Engineer: The target is the outer membrane protein assembly factor BamE from Rhizomicrobium: MAVQPPAPLPTPAPARPKRIVKEETKEPERLASVDPKSLIGLQPNAVERLLGSPTNVTRSTPSLVWTYAGQGCSFKVVFYPDIKTESFHALKFSASNGEDNSCIRNILTVKSNGPS

The starting binder is a nanobody, numbered sequentially rather than by an antibody scheme: QVQLQESGGGLVQAGGSLRLSCAASGSVSGIFFTGWYRQAPGKQRELLASIATDGSTYYADSVKDRFTISRDNAKNTVYLQINSLKPEDTAVYYCNSLALTASGRLERYWGQGTQVTVSS

The two are predicted to dock like this:
Amino acid sequence: MAVQPPAPLPTPAPARPKRIVKEETKEPERLASVDPKSLIGLQPNAVERLLGSPTNVTRSTPSLVWTYAGQGCSFKVVFYPDIKTESFHALKFSASNGEDNSCIRNILTVKSNGPS
Amino acid sequence: QVQLQESGGGLVQAGGSLRLSCAASGSVSGIFFTGWYRQAPGKQRELLASIATDGSTYYADSVKDRFTISRDNAKNTVYLQINSLKPEDTAVYYCNSLALTASGRLERYWGQGTQVTVSS
Repeated sequence: MAVQPPAPLPTPAPARPKRIVKEETKEPERLASVDPKSLIGLQPNAVERLLGSPTNVTRSTPSLVWTYAGQGCSFKVVFYPDIKTESFHALKFSASNGEDNSCIRNILTVKSNGPS
Repeated sequence: QVQLQESGGGLVQAGGSLRLSCAASGSVSGIFFTGWYRQAPGKQRELLASIATDGSTYYADSVKDRFTISRDNAKNTVYLQINSLKPEDTAVYYCNSLALTASGRLERYWGQGTQVTVSS
């Protein structure tokens, strides 16, 4: 990876693996692949990989609540402590408008379409 | 930030008992969990017991009959009572806390460890 010589001849860094070639102002796979139910059981860092950083973090002991602001909806992920692993895992989610799938898509669209 | 200091380790005869202390200082109001771990030479660090701020507890199966975790909120100190000690309990014992920082992130904080040595 870092071993590849920097040469003007090769095509621009292709990205990766998964990857990251072609540098990327859009992330359509993120929009297409996030099912709200797939959030259940994930730790905060895994949710952040799927949804990005939350707009707001609120402590509601014993839980931790992440809120994502979209256009016309907000989406919450509620993490509960798991004392056996000493970590937090998502156990609930909700869209303010009751439409979980469309709200998640809206949130991901807003993040990928940020000011250019 | 949170600082953790363990104490109470030492040399003890098999069958004996020790009480380990984990004193927390700094931004302690952000703590969600404090747990006790141990690591023997050449082994992975293992979780023994945890206590949450609401007083709920967890014990690993290997120690649940001999170890007791407790908390003194006034002193910001978590204790591990370790009874009926065996030579295989010889290890460095660490405490760890998971806390919410002012920036809204979860961070882990470790103490420096306290040695427990059990002789026959």

Where do they meet?

Analyst: Mainly along the target's strands carrying Arg59, Leu64, Pro81, Asp82 and Glu86 to Phe88, and the loop holding Ile83 and Lys84. The structures and binding changes here are a computational model's assessment of predicted interfaces, not measurements.

In the binder's CDR1, backbone groups hydrogen-bond to Arg59, Phe32 lies against Arg59 and Phe88, and Phe33 spans Pro81 to Ile83 and Glu86 to Phe88. The binder's Gly35, Tyr37, Ser50 and Arg108 hydrogen-bond with Glu86, its Tyr58 covers Ile83 and Lys84, and its CDR3 leucines meet Leu64 and Phe88. This is our first reference, the best design so far against which each mutant is judged.

Engineer: What does F32W+Y58N+L100T do?

Analyst: It is predicted to be harmless but no real help, so the reference stays. Trp32 adds contact with the target's Ser63 and Leu64, Asn58 still meets Ile83 and Lys84, and the smaller Thr100 only grazes Leu64. Elsewhere, the binder's Arg105 pairs with Glu48 and Leu106 reaches Pro44, while Gly30 loses its bond to Arg59. Gains and losses may cancel.

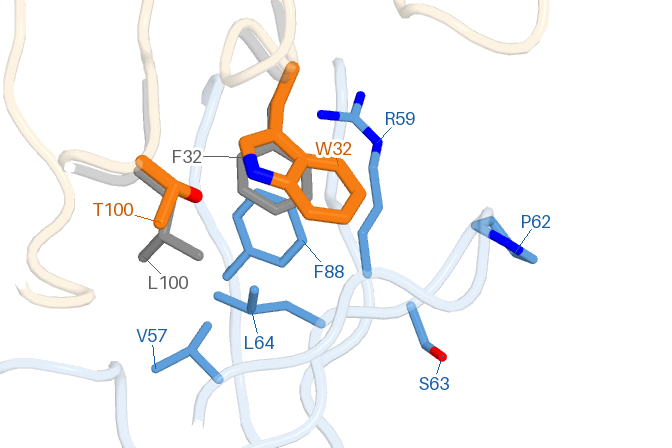
F32W and L100T near the target's Val57, Arg59, Leu64 and Phe88, with old side chains gray, new ones orange and target residues blue. In every panel, a dashed line is a polar contact in that particular model; the discussion ignores those that don't recur across predictions.

Engineer: And S50V+T53D, both in CDR2?

Analyst: Predicted affinity is higher, and this becomes the reference. Val50 gives up serine's hydrogen bonds but keeps nonpolar contact with the target's Ile83 and Glu86. Asp53 forms a salt bridge with the target's Arg59, which threonine hardly reached. Either could account for the gain. The Arg105 and Leu106 contacts appear again, but they came with no net benefit last time.

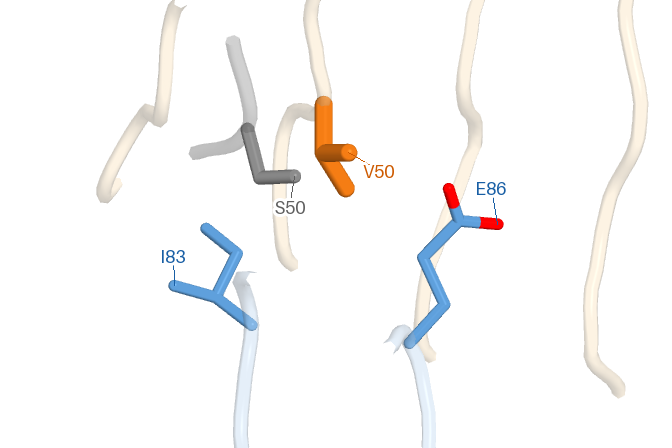
S50V beside the target's Ile83 and Glu86.

Engineer: How about F32W+R105H?

Analyst: The calculation disfavors it. Trp32 trades the target's Leu64 for Pro62 and Ser63. In CDR3, the mostly neutral His105 offers Glu48 only a hydrogen bond where arginine made a salt bridge. Since tryptophan appeared tolerated earlier, the lost charge is a reasonable suspect.

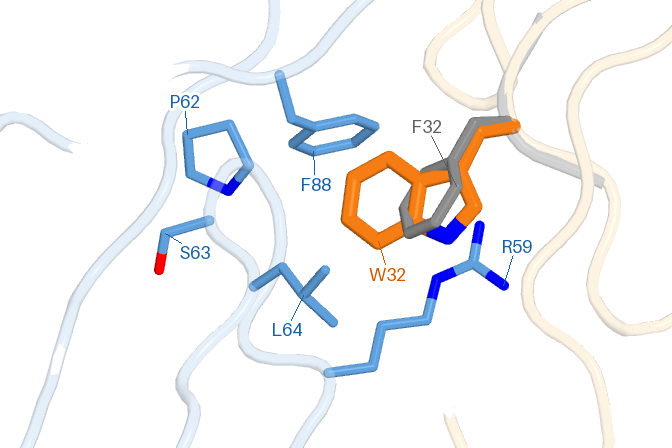
F32W among the target's Arg59, Pro62, Ser63, Leu64 and Phe88.

Engineer: What happens with F32E+V50W+R105Q?

Analyst: It is far less likely to bind, by the model, and has no reliable placement. Possible causes include an acid where the binder met the target's hydrophobic Leu64 and Phe88, a bulky ring crowding Ile83, and no positive partner for Glu48.

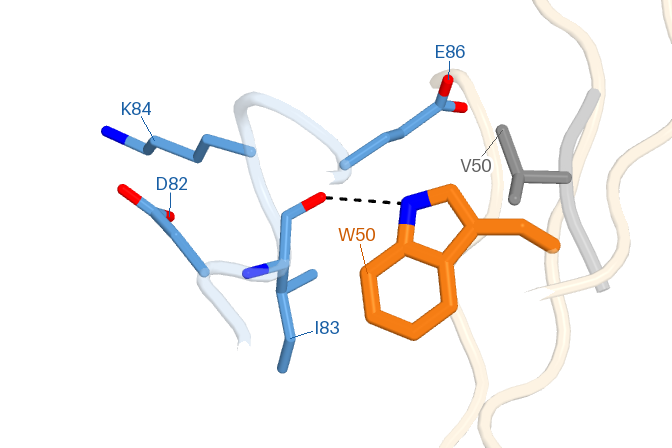
V50W with the target's Asp82, Ile83, Lys84 and Glu86.

Engineer: Next is V50S+A52L+A102S.

Analyst: That is predicted to weaken binding. Ser50 touches the target's Ile83 and Glu86 without recovering its original hydrogen bonds, so it may be a polar group left poorly satisfied. Leu52 newly reaches Pro81, and position 102 has no stable contact either way.

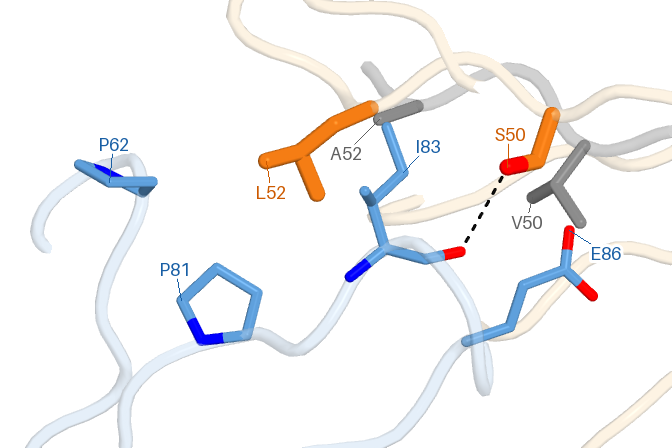
V50S and A52L near the target's Pro62, Pro81, Ile83 and Glu86.

Engineer: What about F32L+A99I+A102T?

Analyst: The calculation favors it, making it the new reference. Leu32 keeps the target's Arg59 and Phe88 but lets go of Leu64, while Ile99 and Thr102 in CDR3 make no lasting contact. The binder shifts, shedding some packing against Glu86, Lys84 and Val57. The contacts don't explain the gain.

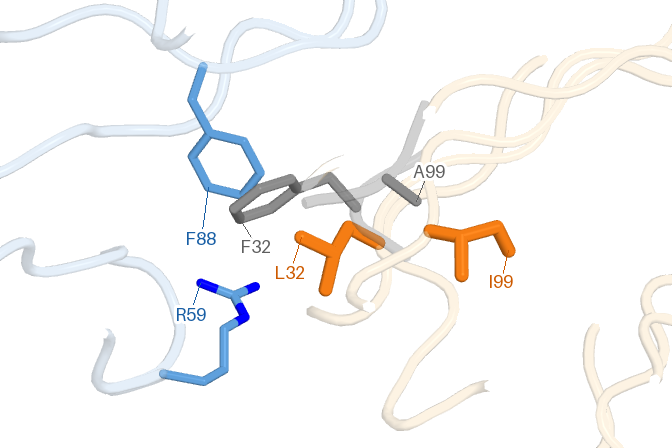
F32L and A99I with the target's Arg59 and Phe88.

Engineer: Where does F33T+D53W+R105H land?

Analyst: Predicted affinity is far lower, and the model cannot place the binder with confidence. The swaps remove Phe33's broad ring and the charges that paired with the target's Arg59 and Glu48, so the blame can't be divided.

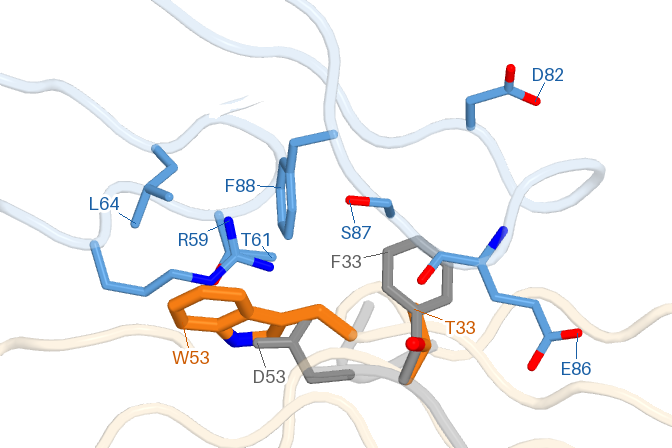
F33T and D53W laid onto the earlier pose, near the target's Arg59, Asp82, Glu86 and Phe88.

Engineer: And T34E+Y58P?

Analyst: This pair is predicted to be very harmful, with no trustworthy pose. The binder's Thr34 had no stable target contact, while Tyr58 rested against the target's Ile83. Proline can disrupt a strand, and glutamate may put a charge inside the nanobody, so the trouble could lie in its own fold.

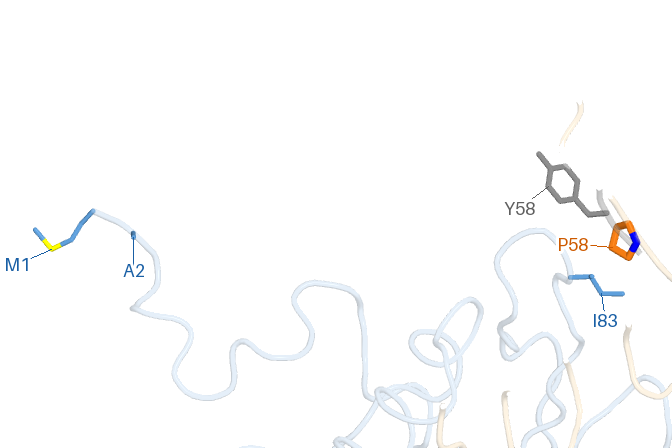
Y58P with the target's Met1, Ala2 and Ile83.

Engineer: How does Y58F+L98I+R108F fare?

Analyst: It is strongly disfavored by the calculation. The binder docks differently, with Phe58 leaving the target's Ile83 for Thr61 and Pro62. Ile98 keeps Phe88 but loses Ser87. Phe108 lies along Glu86 to Phe88, but its ring cannot replace arginine's hydrogen bond to the Glu86 backbone, which may have helped orient the binder.

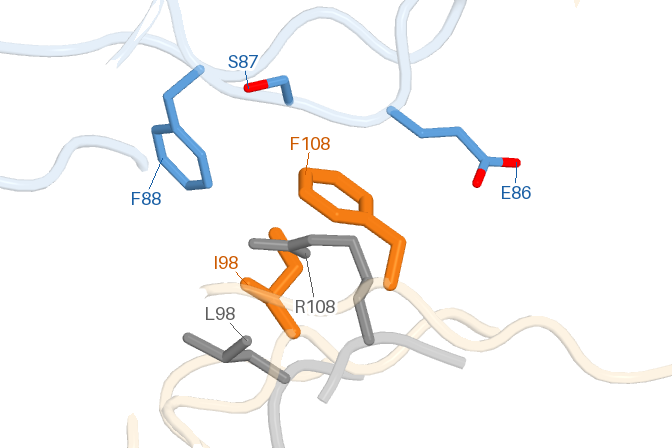
R108F and L98I by the target's Glu86, Ser87 and Phe88.

Engineer: What of G30I+Y58L+G104P?

Analyst: It is predicted to strengthen binding, and all three swaps carry into the new reference. Ile30 leans on the target's Arg59, where glycine had no steady contact. Leu58 covers Lys84 as well as Ile83. Pro104 settles against Val57, which the binder's Leu100 also regains. Added nonpolar contact is a plausible reason, and replacing glycines may stiffen the loops.

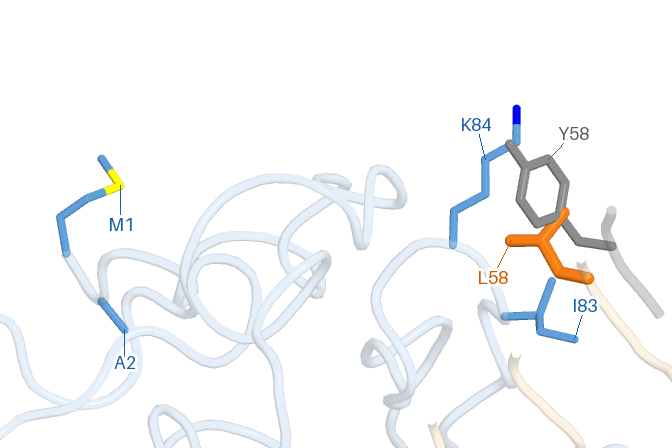
Y58L with the target's Met1, Ala2, Ile83 and Lys84.

Engineer: Suppose we restore earlier residues with L32F+V50S+D53T?

Analyst: The model predicts much weaker binding. Phe32 regains the target's Leu64, Ser50 keeps valine's neighbors, and the binder's Gly35 recovers its backbone bond to Glu86. But Thr53 only brushes Arg59, making the missing salt bridge the clearest loss.

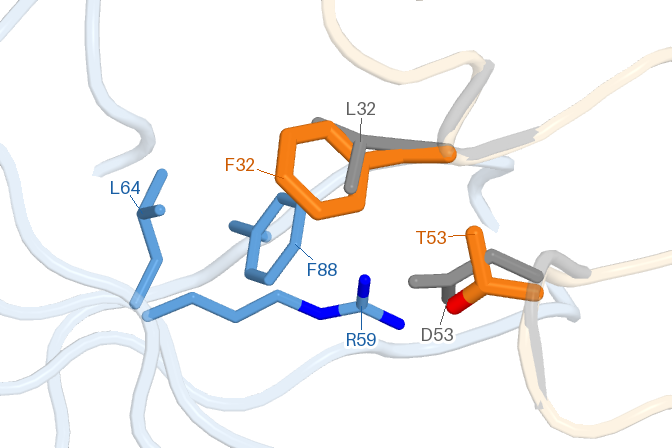
L32F and D53T near the target's Arg59, Leu64 and Phe88.

Engineer: And F33L+V50I+R108Y?

Analyst: By the model, that mutant is much less likely to bind. Ile50 preserves valine's contacts and Tyr108 still bonds to the target's Glu86 backbone. The binder shifts, bringing Leu32 to Leu64, while Leu33 holds Glu86 to Phe88 but loses Pro81 to Ile83. Leucine may be too small to span both stretches.

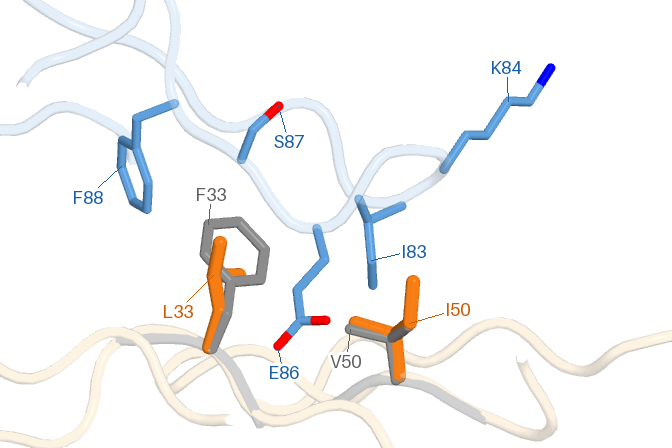
F33L and V50I with the target's Ile83, Lys84, Glu86, Ser87 and Phe88.

Engineer: What does L32F+V50S+D53S give?

Analyst: Predicted affinity is lower. Phe32 and Ser50 make the same contacts as in the Thr53 mutant, the pose moves, and Ser53 has no consistent partner, again leaving the target's Arg59 without its salt bridge. Only position 53 separates those two mutants, yet the contacts don't show why serine costs less than threonine.

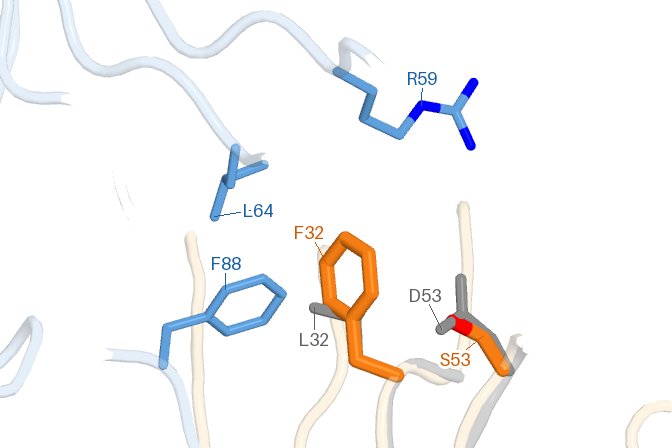
L32F and D53S near the target's Arg59, Leu64 and Phe88.

Engineer: How about F33I+S56K?

Analyst: It is predicted to be harmful. Like leucine, Ile33 loses the target's Pro81 to Ile83, and new contact between the binder's Leu47 and Glu86 doesn't compensate. Lys56 skims Ile83 just as serine did, which points toward the missing ring as the cause.

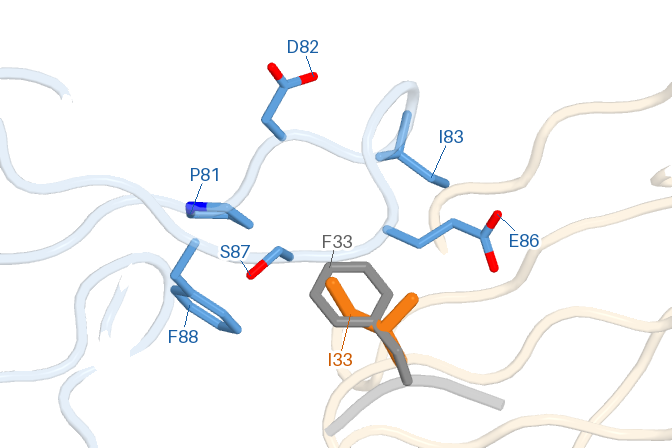
F33I beside the target's Pro81 to Ile83 and Glu86 to Phe88.

Engineer: Then D53Q+P104V+R105K?

Analyst: The calculation heavily disfavors it. Val104 still meets the target's Val57 and Lys105 still pairs with Glu48, but neutral Gln53 scarcely reaches Arg59. The binder's Leu32 also loses Arg59, and Leu100 moves there from Val57. Disruption around that arginine seems the likeliest explanation.

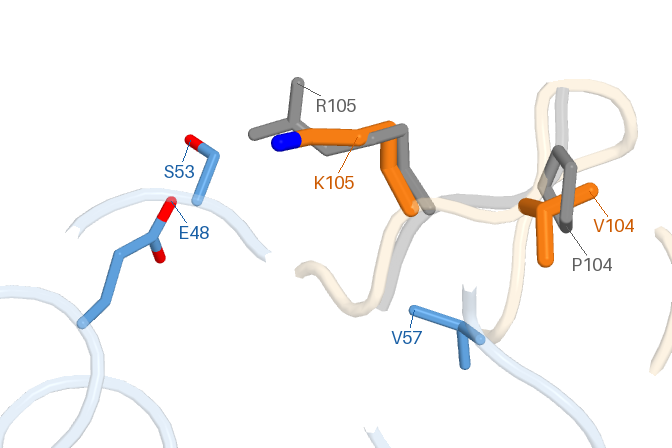
R105K and P104V with the target's Glu48, Ser53 and Val57.

Engineer: What about T57E+P104N?

Analyst: Predicted affinity is essentially unchanged, and the reference stands. The binder's Glu57 remains at the fringe of the target's Ile83, as threonine was. Asn104 keeps the contact with the target's Val57, suggesting that proline's rigidity is not essential.

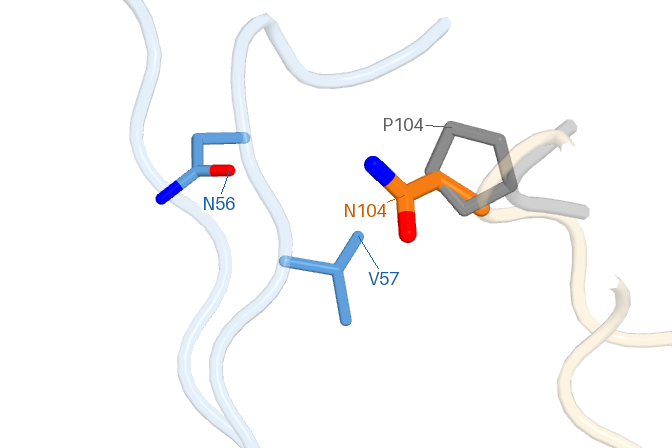
P104N next to the target's Asn56 and Val57.

Engineer: And G35K+S56N+L58R?

Analyst: It is predicted to weaken binding greatly. Lys35 gains a salt bridge with the target's Glu86, but the binder's Tyr37 loses its hydrogen bond there, perhaps through crowding. Asn56 stays marginal. Arg58 retains Ile83 and Lys84, though it brings a positive charge beside that lysine. A new salt bridge evidently guarantees nothing.

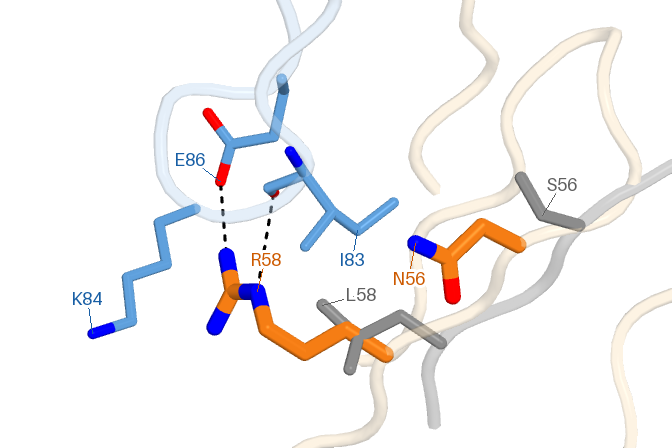
L58R and S56N with the target's Ile83, Lys84 and Glu86.

Engineer: Which design comes out best overall?

Analyst: The one carrying G30I+F32L+S50V+T53D+Y58L+A99I+A102T+G104P. It is far more likely to bind than the start, by the model, and its predicted interface is confident. Its sequence is: QVQLQESGGGLVQAGGSLRLSCAASGSVSIILFTGWYRQAPGKQRELLAVIADDGSTLYADSVKDRFTISRDNAKNTVYLQINSLKPEDTAVYYCNSLILTTSPRLERYWGQGTQVTVSS

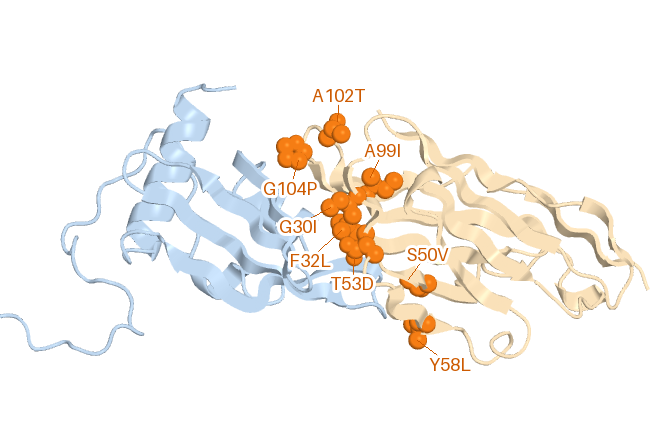
The whole final complex, with the target pale blue, the binder pale orange and side chains that differ from the start as orange spheres.

Engineer: So what does this target want from a binder?

Analyst: The predictions favor a broad aromatic ring at binder position 33, spanning the target's Pro81 to Phe88 segment, and an aspartate at 53 to pair with Arg59. Every mutant replacing either fares worse, although swaps always come in groups, so individual credit is inferred.

Around these, they favor moderately sized hydrophobic side chains: Ile30 and Leu32 against the target's Arg59, Leu32 and Leu98 against Phe88, Val50 and Leu58 against Ile83, Leu100 against Val57, and Leu106 against Pro44, Leu64 and Trp66. They also favor keeping the binder's Arg105 opposite Glu48, with Tyr37 and Arg108 hydrogen-bonding to Glu86. Binder positions 57 and 104 look more forgiving.

The changes to avoid, on these predictions, are shrinking Phe33, neutralizing Asp53 or Arg105, and returning to serine at 50. Tryptophan at 50, proline or arginine at 58, and charges at 32, 34 or 35 appear only in strongly disfavored mutants.